Target, a DUF7668 domain-containing protein from Flammeovirga sp. SJP92: MLMIKEVNTHNLKVVVLHIINTLSQLKFKELLDNLEYDEYYNWTPELLENVISNYGFPEESLGEYRISSISDYNEKIISDNIIDHEDGTYSLDFEVPLNGEMSDLTISIEIRKSDNSYKIVLGNIRVM

Starting binder, a nanobody (VHH): EVQLVESGGGLVQAGGSLRLSCVASGIIDDSTLMAWYRQPPGNERDWVATIFSSTVNYADSVKGRFTVSRDNAKNTLYLQMNSLEPEDTATYYCWDLYDNIWGQGTLVTVSS

Computed backbone of the complex, before any changes:
């Protein structure tokens, strides 16, 4: 499971890049095998693919959108969107590139305290 | 405390190959996100590649030319660099996300 010792902008940028670039390779099963996810969303590899390919609308047939790989992410956007819930939990919403252009399709993650570290938990994927 | 030591840098002609190593003093395994970065002379550090478990992600500028692998028994991360270009000239760093630790770097110079 993906873990970090410290919640800071640089560590979260690396996490964001990892998630985006794994999804850009269509490695949906591998992401879910190695990243905890909120069971409320009942993520499966097929559901991830459908939500992304249909621009957030999973009830349609497989669409044409693909997450594009990226080499960097704006740290100011990350620092501006971190929410400290003050109970050992943080959340972060970040937009992802689709078909070569940054989009408003948004991934949410939770960062949950676990002993002396933090666990990265996949949340929702939606258009904001 | 984990310490990281890179090695394998040097001078190489364009089109050549090098393999970099990053040896960790502590345990690294499939649960550790590791990365390669590079710092060209006079520039900031650029992301090169990330490995977590069996998933490897590459920057577009190195895809198809660079390969990352890991030997957990040796606590070692590798970067195989093929088809090197002068633009690949940089100090290469390995990095451990969990411990937020950088190595000292190893210089790669690609001459035309």

The site on the target comprised the N-terminal loop (M1 to E6), a helical surface (H10, N11, K13, V14, V15, L17, H18, N21, T22, Q25, E30, D33 and N34), a second loop (S69 to S71) and S117 on a strand. Residues were numbered sequentially along each chain, not by an antibody scheme. All structures and binding effects here were computed, and however plausible, none was measured. The starting nanobody was the first reference, and each mutant was built on and compared with the reference of the time.

Mutant 1 was I28L+N57H. Binder I28, in CDR1, had no steady target contact, while N57, in CDR2, lay against target N21 and hydrogen-bonded to T22 and Q25. The pair probably left the binder holding the target less tightly, and was dropped. No reliable bound structure emerged, so there were no new contacts to read, and neither swap could be singled out.

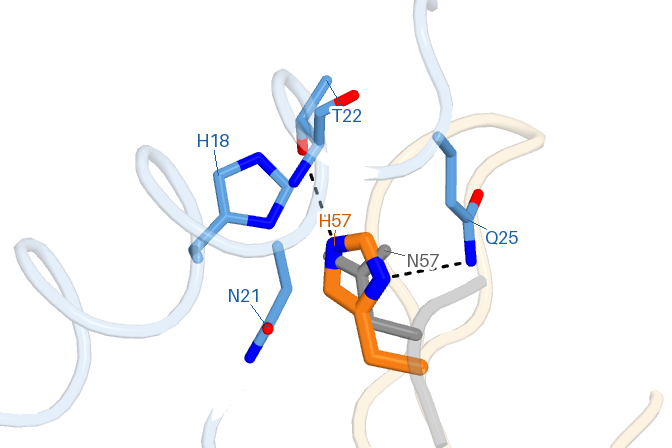
Binder N57H near target H18, N21, T22 and Q25, with the old side chain in gray, the new one in orange and target residues in blue. These views use one predicted model apiece and draw its polar contacts as dashes; the text goes by what most predictions agree on, which may be fewer bonds.

Mutant 2, N57H+A59Y, combined the same swap at 57 with one at CDR2 residue A59, which only grazed target S71. Predicted binding dropped, and the reference stood. H57 still reached target N21, Q25 and the backbone of T22, and Y59 leaned on S71. Binder Y98 traded side-chain contact with target K5 for a backbone hydrogen bond, and framework residues D60 and K63 lost their bonds to target S69. The bulky tyrosine may have disturbed that edge, but its effect was not separable from the histidine's.

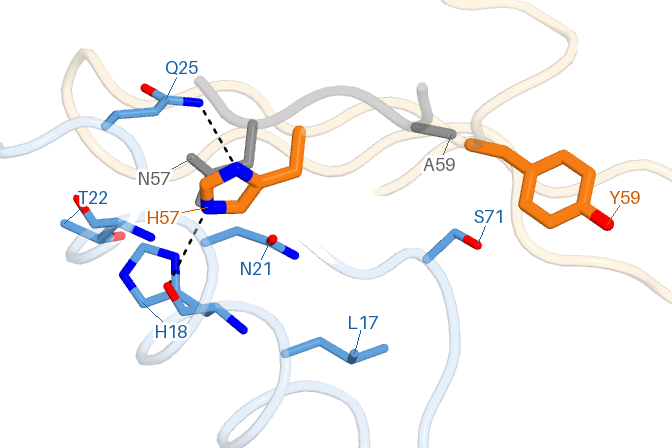
Binder N57H+A59Y with target L17, H18, N21, T22, Q25 and S71.

Mutant 3 was Y98Q, in CDR3, where the tyrosine rested on target M3, I4, K5 and S117. With this swap, binding was predicted to improve, and the mutant became the reference. Q98 hardly reached the target, and the salt bridge from binder D99 to target K5 went, as did binder W95's contact with V14. However, binder L33, W47 and T50 gained contacts with target V15, L17 and H18, respectively, the last a hydrogen bond. Loosening CDR3 perhaps let this version of the binder settle closer to the helix.

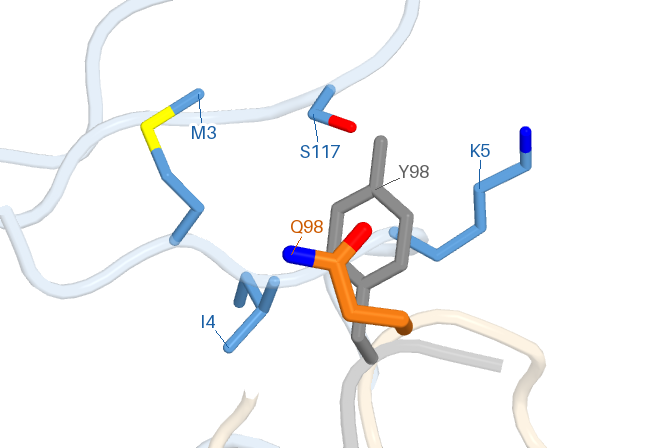
Binder Y98Q with target M3, I4, K5 and S117.

Mutant 4 was A35L+D99E. Binder A35, in CDR1, just brushed target V14, and D99, in CDR3, now just brushed K5. The swaps were expected to lower affinity sharply and were not kept. The complex could not be modelled with confidence. Leucine may have been too large for the space by V14, although the longer acid at 99 could also have contributed.

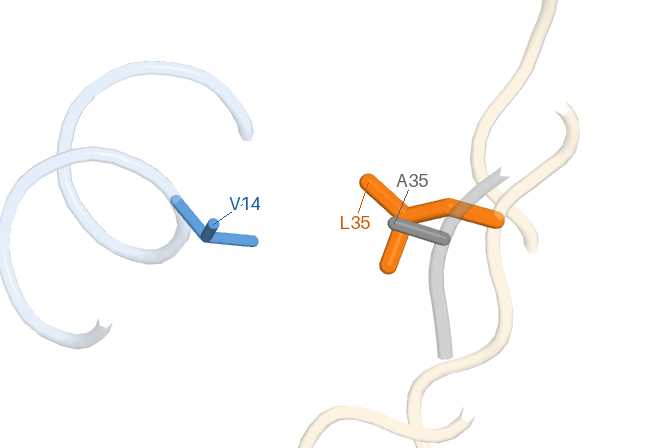
Binder A35L beside target V14.

Mutant 5 was T50I, at a CDR2 threonine that both touched and hydrogen-bonded to target H18. This probably loosened the binder's hold, so T50 stayed. I50 met target V14 and L17 instead, and binder W47 gained a bond to the backbone of target S71, but binder L33 lost V14, V15 and H18. Isoleucine has no hydroxyl to offer a histidine, and its extra bulk may have displaced L33 from the helix.

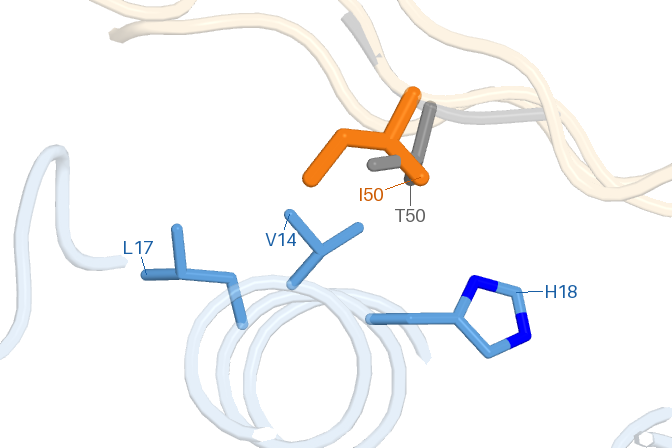
Binder T50I with target V14, L17 and H18.

Mutant 6 was N100D, in CDR3, where the asparagine hydrogen-bonded to target E6. Given this swap, computed binding rose, and it was carried into the new reference. D100 lay against target K5, with its negative charge close to that of E6. Binder W95 regained target V14, while L33 lost V14 and V15. Attraction to the lysine may have helped, but no salt bridge appeared and the nearby glutamate should repel, so the contacts did not fully explain the gain.

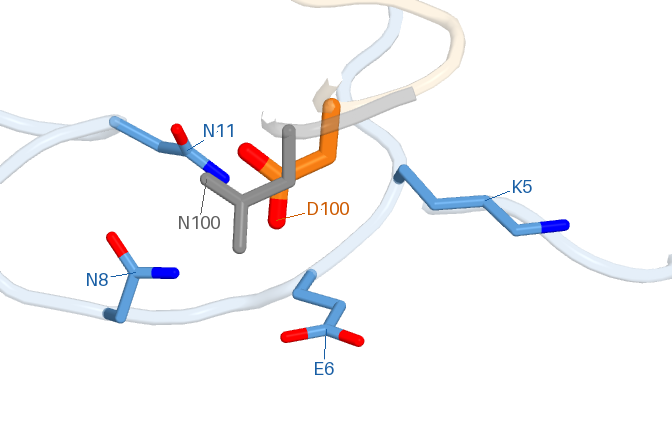
Binder N100D with target K5, E6, N8 and N11.

Mutant 7 was L97A. This CDR3 leucine touched target V14 with its side chain and formed a backbone-to-backbone hydrogen bond with K5. With alanine there, binding was predicted to stay about the same, and the reference kept its leucine. A97 made only glancing contact with target I4, K5 and N11, while binder L33 picked up V14. That compensation may be why the larger side chain was dispensable.

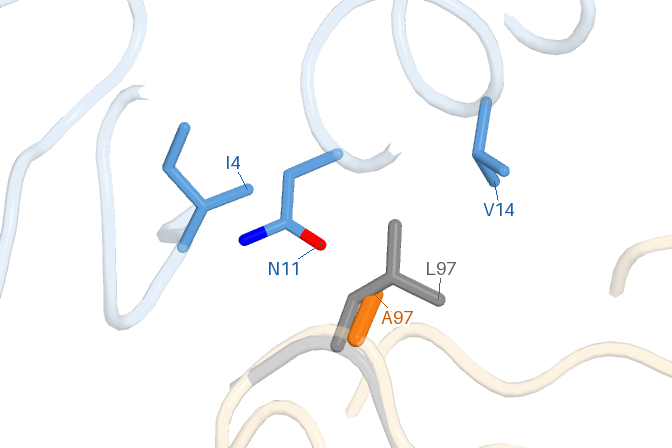
Binder L97A with target I4, N11 and V14.

Mutant 8, L97M, replaced the same leucine, at target V14 and K5, with a longer, unbranched chain. It was expected to lower affinity and was set aside. M97 touched target I4 and V14, and binder L33 again reached V14, but the backbone bond to K5 was absent. Binder Y37, W47 and T50 also lost their respective links to target V14, L17 and H18. Since alanine had shed the K5 bond at no evident cost, these losses along the helix were the likelier cause.

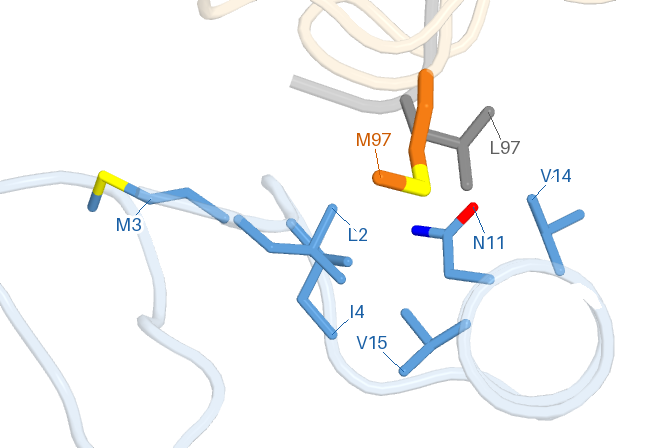
Binder L97M with target L2, M3, I4, N11, V14 and V15.

Mutant 9, L97Y, put an aromatic ring in place of that leucine next to target V14. The binder probably held the target far less tightly, and the swap was discarded. No dependable binding mode was found. Taken with alanine and methionine, this suggested a tight space that accepted a shorter side chain but not a longer or bulkier one.

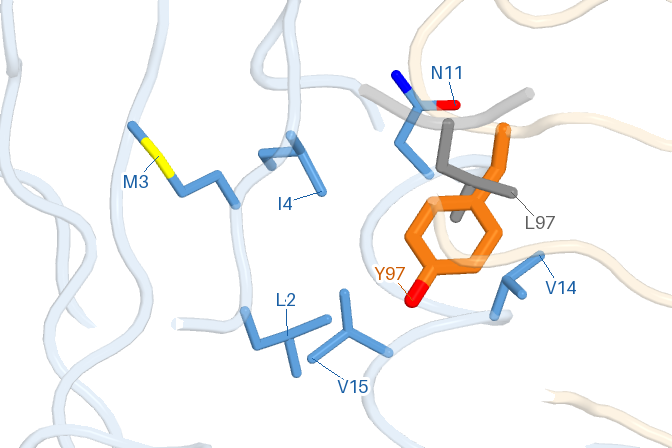
Binder L97Y with target L2, M3, I4, N11, V14 and V15.

Mutant 10 was N57H alone. In the current reference, binder N57 hydrogen-bonded to the side chains and backbones of target H18 and T22, bonded to Q25, and lay against N21. Predicted binding fell steeply, and the reference was unchanged. The model gave no trustworthy placement of the binder. Histidine can also donate and accept hydrogen bonds, but its larger ring probably could not reproduce the geometry of the small amide. This may have contributed to the results of mutants 1 and 2.

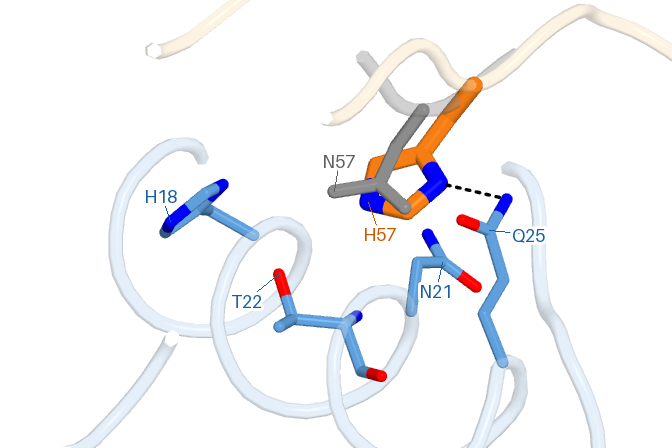
Binder N57H with target H18, N21, T22 and Q25.

Mutant 11 was T55S+N57L, both in CDR2. Binder T55 sat against target H18 and T22, beside the hydrogen bonds of N57. With both swaps introduced, binding was predicted to weaken greatly, and neither was retained. S55 merely skimmed target K27, and L57 touched N21, T22 and Q25 without bonding to them. Binder Y37, W47 and T50 again lost their links to the helix. Leucine resembles asparagine in size but has no polar groups, a likely problem here, though the methyl group lost at 55 may also have mattered.

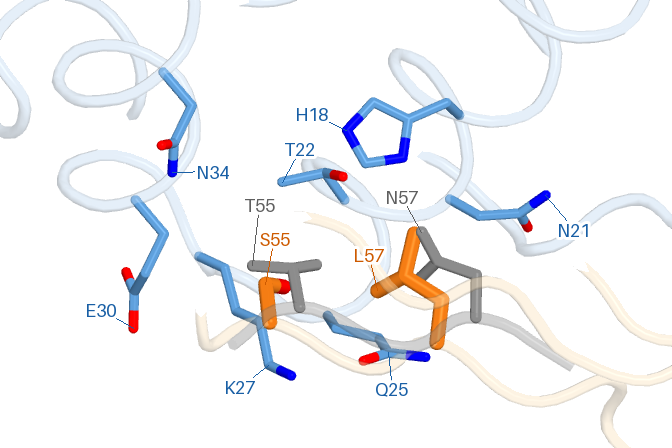
Binder T55S+N57L with target H18, N21, T22, Q25, K27, E30 and N34.

Mutant 12, N57T, exchanged the amide that bonded to target H18, T22 and Q25 for a shorter polar side chain. It was expected to lower affinity by a wide margin, and N57 remained. T57 kept only the contact with target N21. Binder L33, S53 and S54 found target V14, E30 and K27, respectively, but the same helix links from Y37, W47 and T50 disappeared. Polarity alone seemed insufficient, and the position probably needed the reach and shape of asparagine.

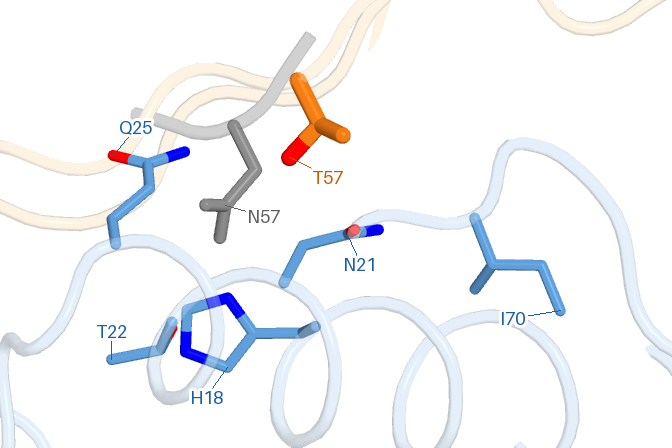
Binder N57T with target H18, N21, T22, Q25 and I70.

Mutant 13 was S31H, at a CDR1 serine in marginal contact with target M1. The binder probably held the target about as tightly as before, and the swap was not adopted. H31 was just as loosely associated with M1, and no other contacts changed. The position apparently lay at the rim, where a larger side chain had room but little to grip.

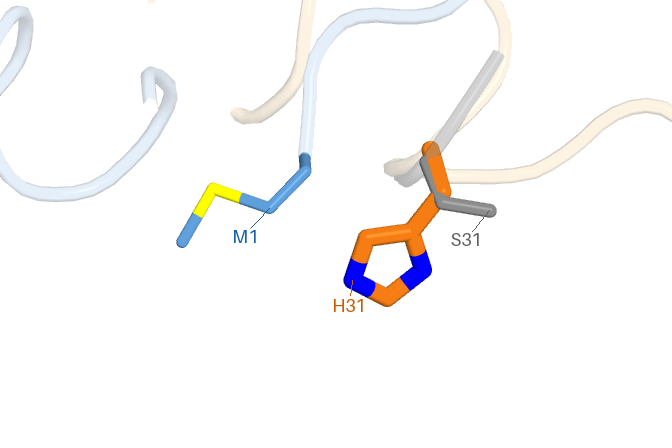
Binder S31H beside target M1.

Mutant 14 was L33F+Q98Y, the second swap restoring the starting residue. Binder L33, in CDR1, touched target L2 and H18, while Q98 only skirted M3, I4, K5 and S117. Modelled binding rose, and this became the reference. F33 spanned target L2, V14 and H18. Y98 settled onto M3, I4, K5 and S117, with a backbone hydrogen bond to K5. Binder S53 bonded to target N34, L97 reached I4, and D99 recovered its salt bridge to K5, although the helix links from Y37, W47 and T50 were lost. The phenyl ring may have filled the space between loop and helix better than leucine. Neither swap was tested alone on this background, and glutamine had earlier been preferred at 98, so the credit belonged to the pair.

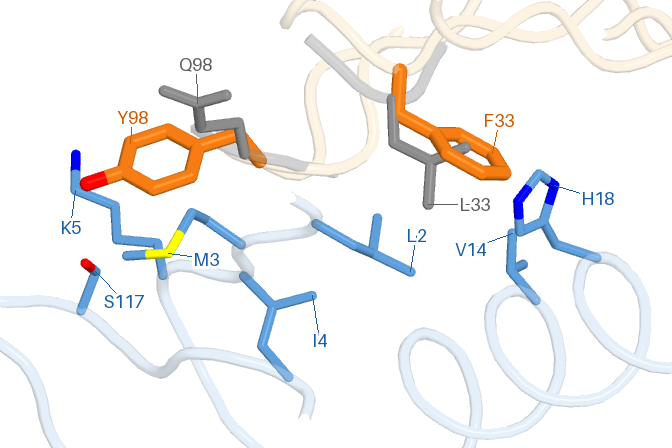
Binder L33F+Q98Y with target L2, M3, I4, K5, V14, H18 and S117.

Mutant 15 was S53R, at the CDR2 serine that hydrogen-bonded to target N34. With arginine there, binding was predicted to strengthen, and the mutant took over as the reference. R53 kept the bond to N34 and added one to the backbone of target D33. Binder F33, Y37 and W47 gained target V15, V14 and L17, respectively, while binder F52 lost H18, L97 lost N11 and Y98 lost I4. Arginine's length and hydrogen-bond donors probably let it reach a carbonyl that serine could not. No salt bridge to D33 was seen.

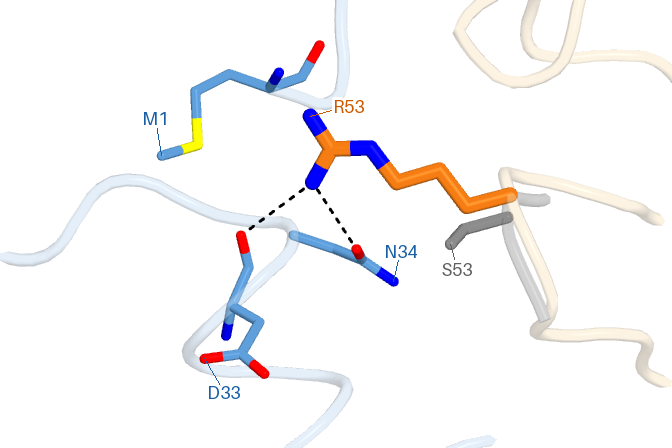
Binder S53R with target M1, D33 and N34.

Mutant 16 was F52Y, adding a hydroxyl to the CDR2 ring that lay against target M1, L2 and N34. The swap was expected to reduce affinity substantially and was left out. Y52 hydrogen-bonded to the backbones of target M1 and L2 and touched L2, H18 and N34. Binder R53, L97 and Y98 gained some contact, but F33 lost target V15, Y37 lost V14, and T50 lost its bond to H18. Accommodating the hydroxyl may have shifted the binder on the helix, at a cost the new bonds did not repay.

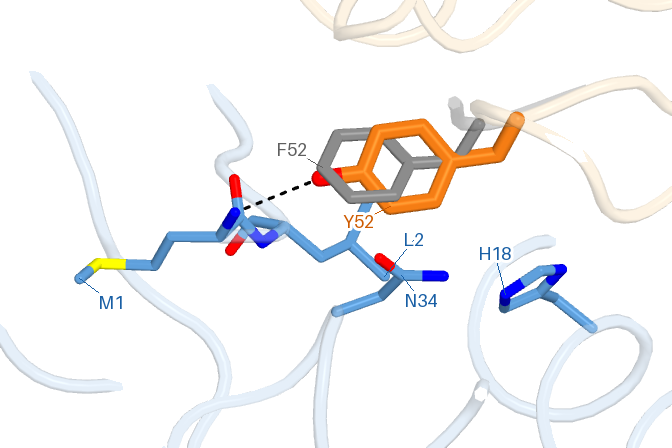
Binder F52Y with target M1, L2, H18 and N34.

The best design overall was mutant 15, which differed from the start by L33F+S53R+N100D. Its predicted binding was far better than that of the starting nanobody, and its interface was modelled with confidence.

Final sequence: EVQLVESGGGLVQAGGSLRLSCVASGIIDDSTFMAWYRQPPGNERDWVATIFRSTVNYADSVKGRFTVSRDNAKNTLYLQMNSLEPEDTATYYCWDLYDDIWGQGTLVTVSS

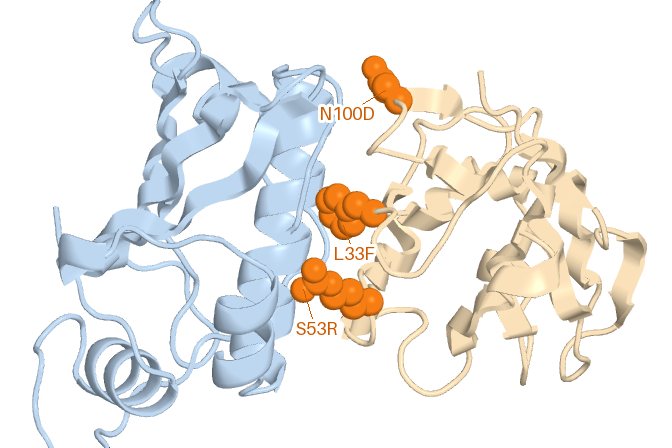
The whole final complex, with the target in pale blue, the binder in pale orange and the side chains that differ from the start as orange spheres.

For this target, the predictions favored a hydrophobic center bordered by well-fitted polar groups. In the center, binder F33 covered target L2, I4, V14, V15 and H18, supported by Y37, W95 and L97 around V14 and by W47 on L17 and S71. In CDR2, they favored asparagine at 57 for its bonds to target H18, T22 and Q25, threonine at 50 for H18, phenylalanine at 52 against M1, L2 and N34, and arginine at 53 for D33 and N34. Binder T55, V56 and D60 added bonds to target N34, Q25 and the S69 loop. In CDR3, aspartate at 100 was preferred beside target K5, for uncertain reasons, and tyrosine at 98 was favored only when it arrived with F33. Histidine at 31 and alanine at 97 were tolerated. The predictions argued against replacing N57, putting isoleucine at 50, adding a hydroxyl at 52, or going longer or bulkier than leucine at 97. New contacts were no guarantee of improvement, since several mutants made them, lost others along the helix around V14 and H18, and were predicted to bind less well.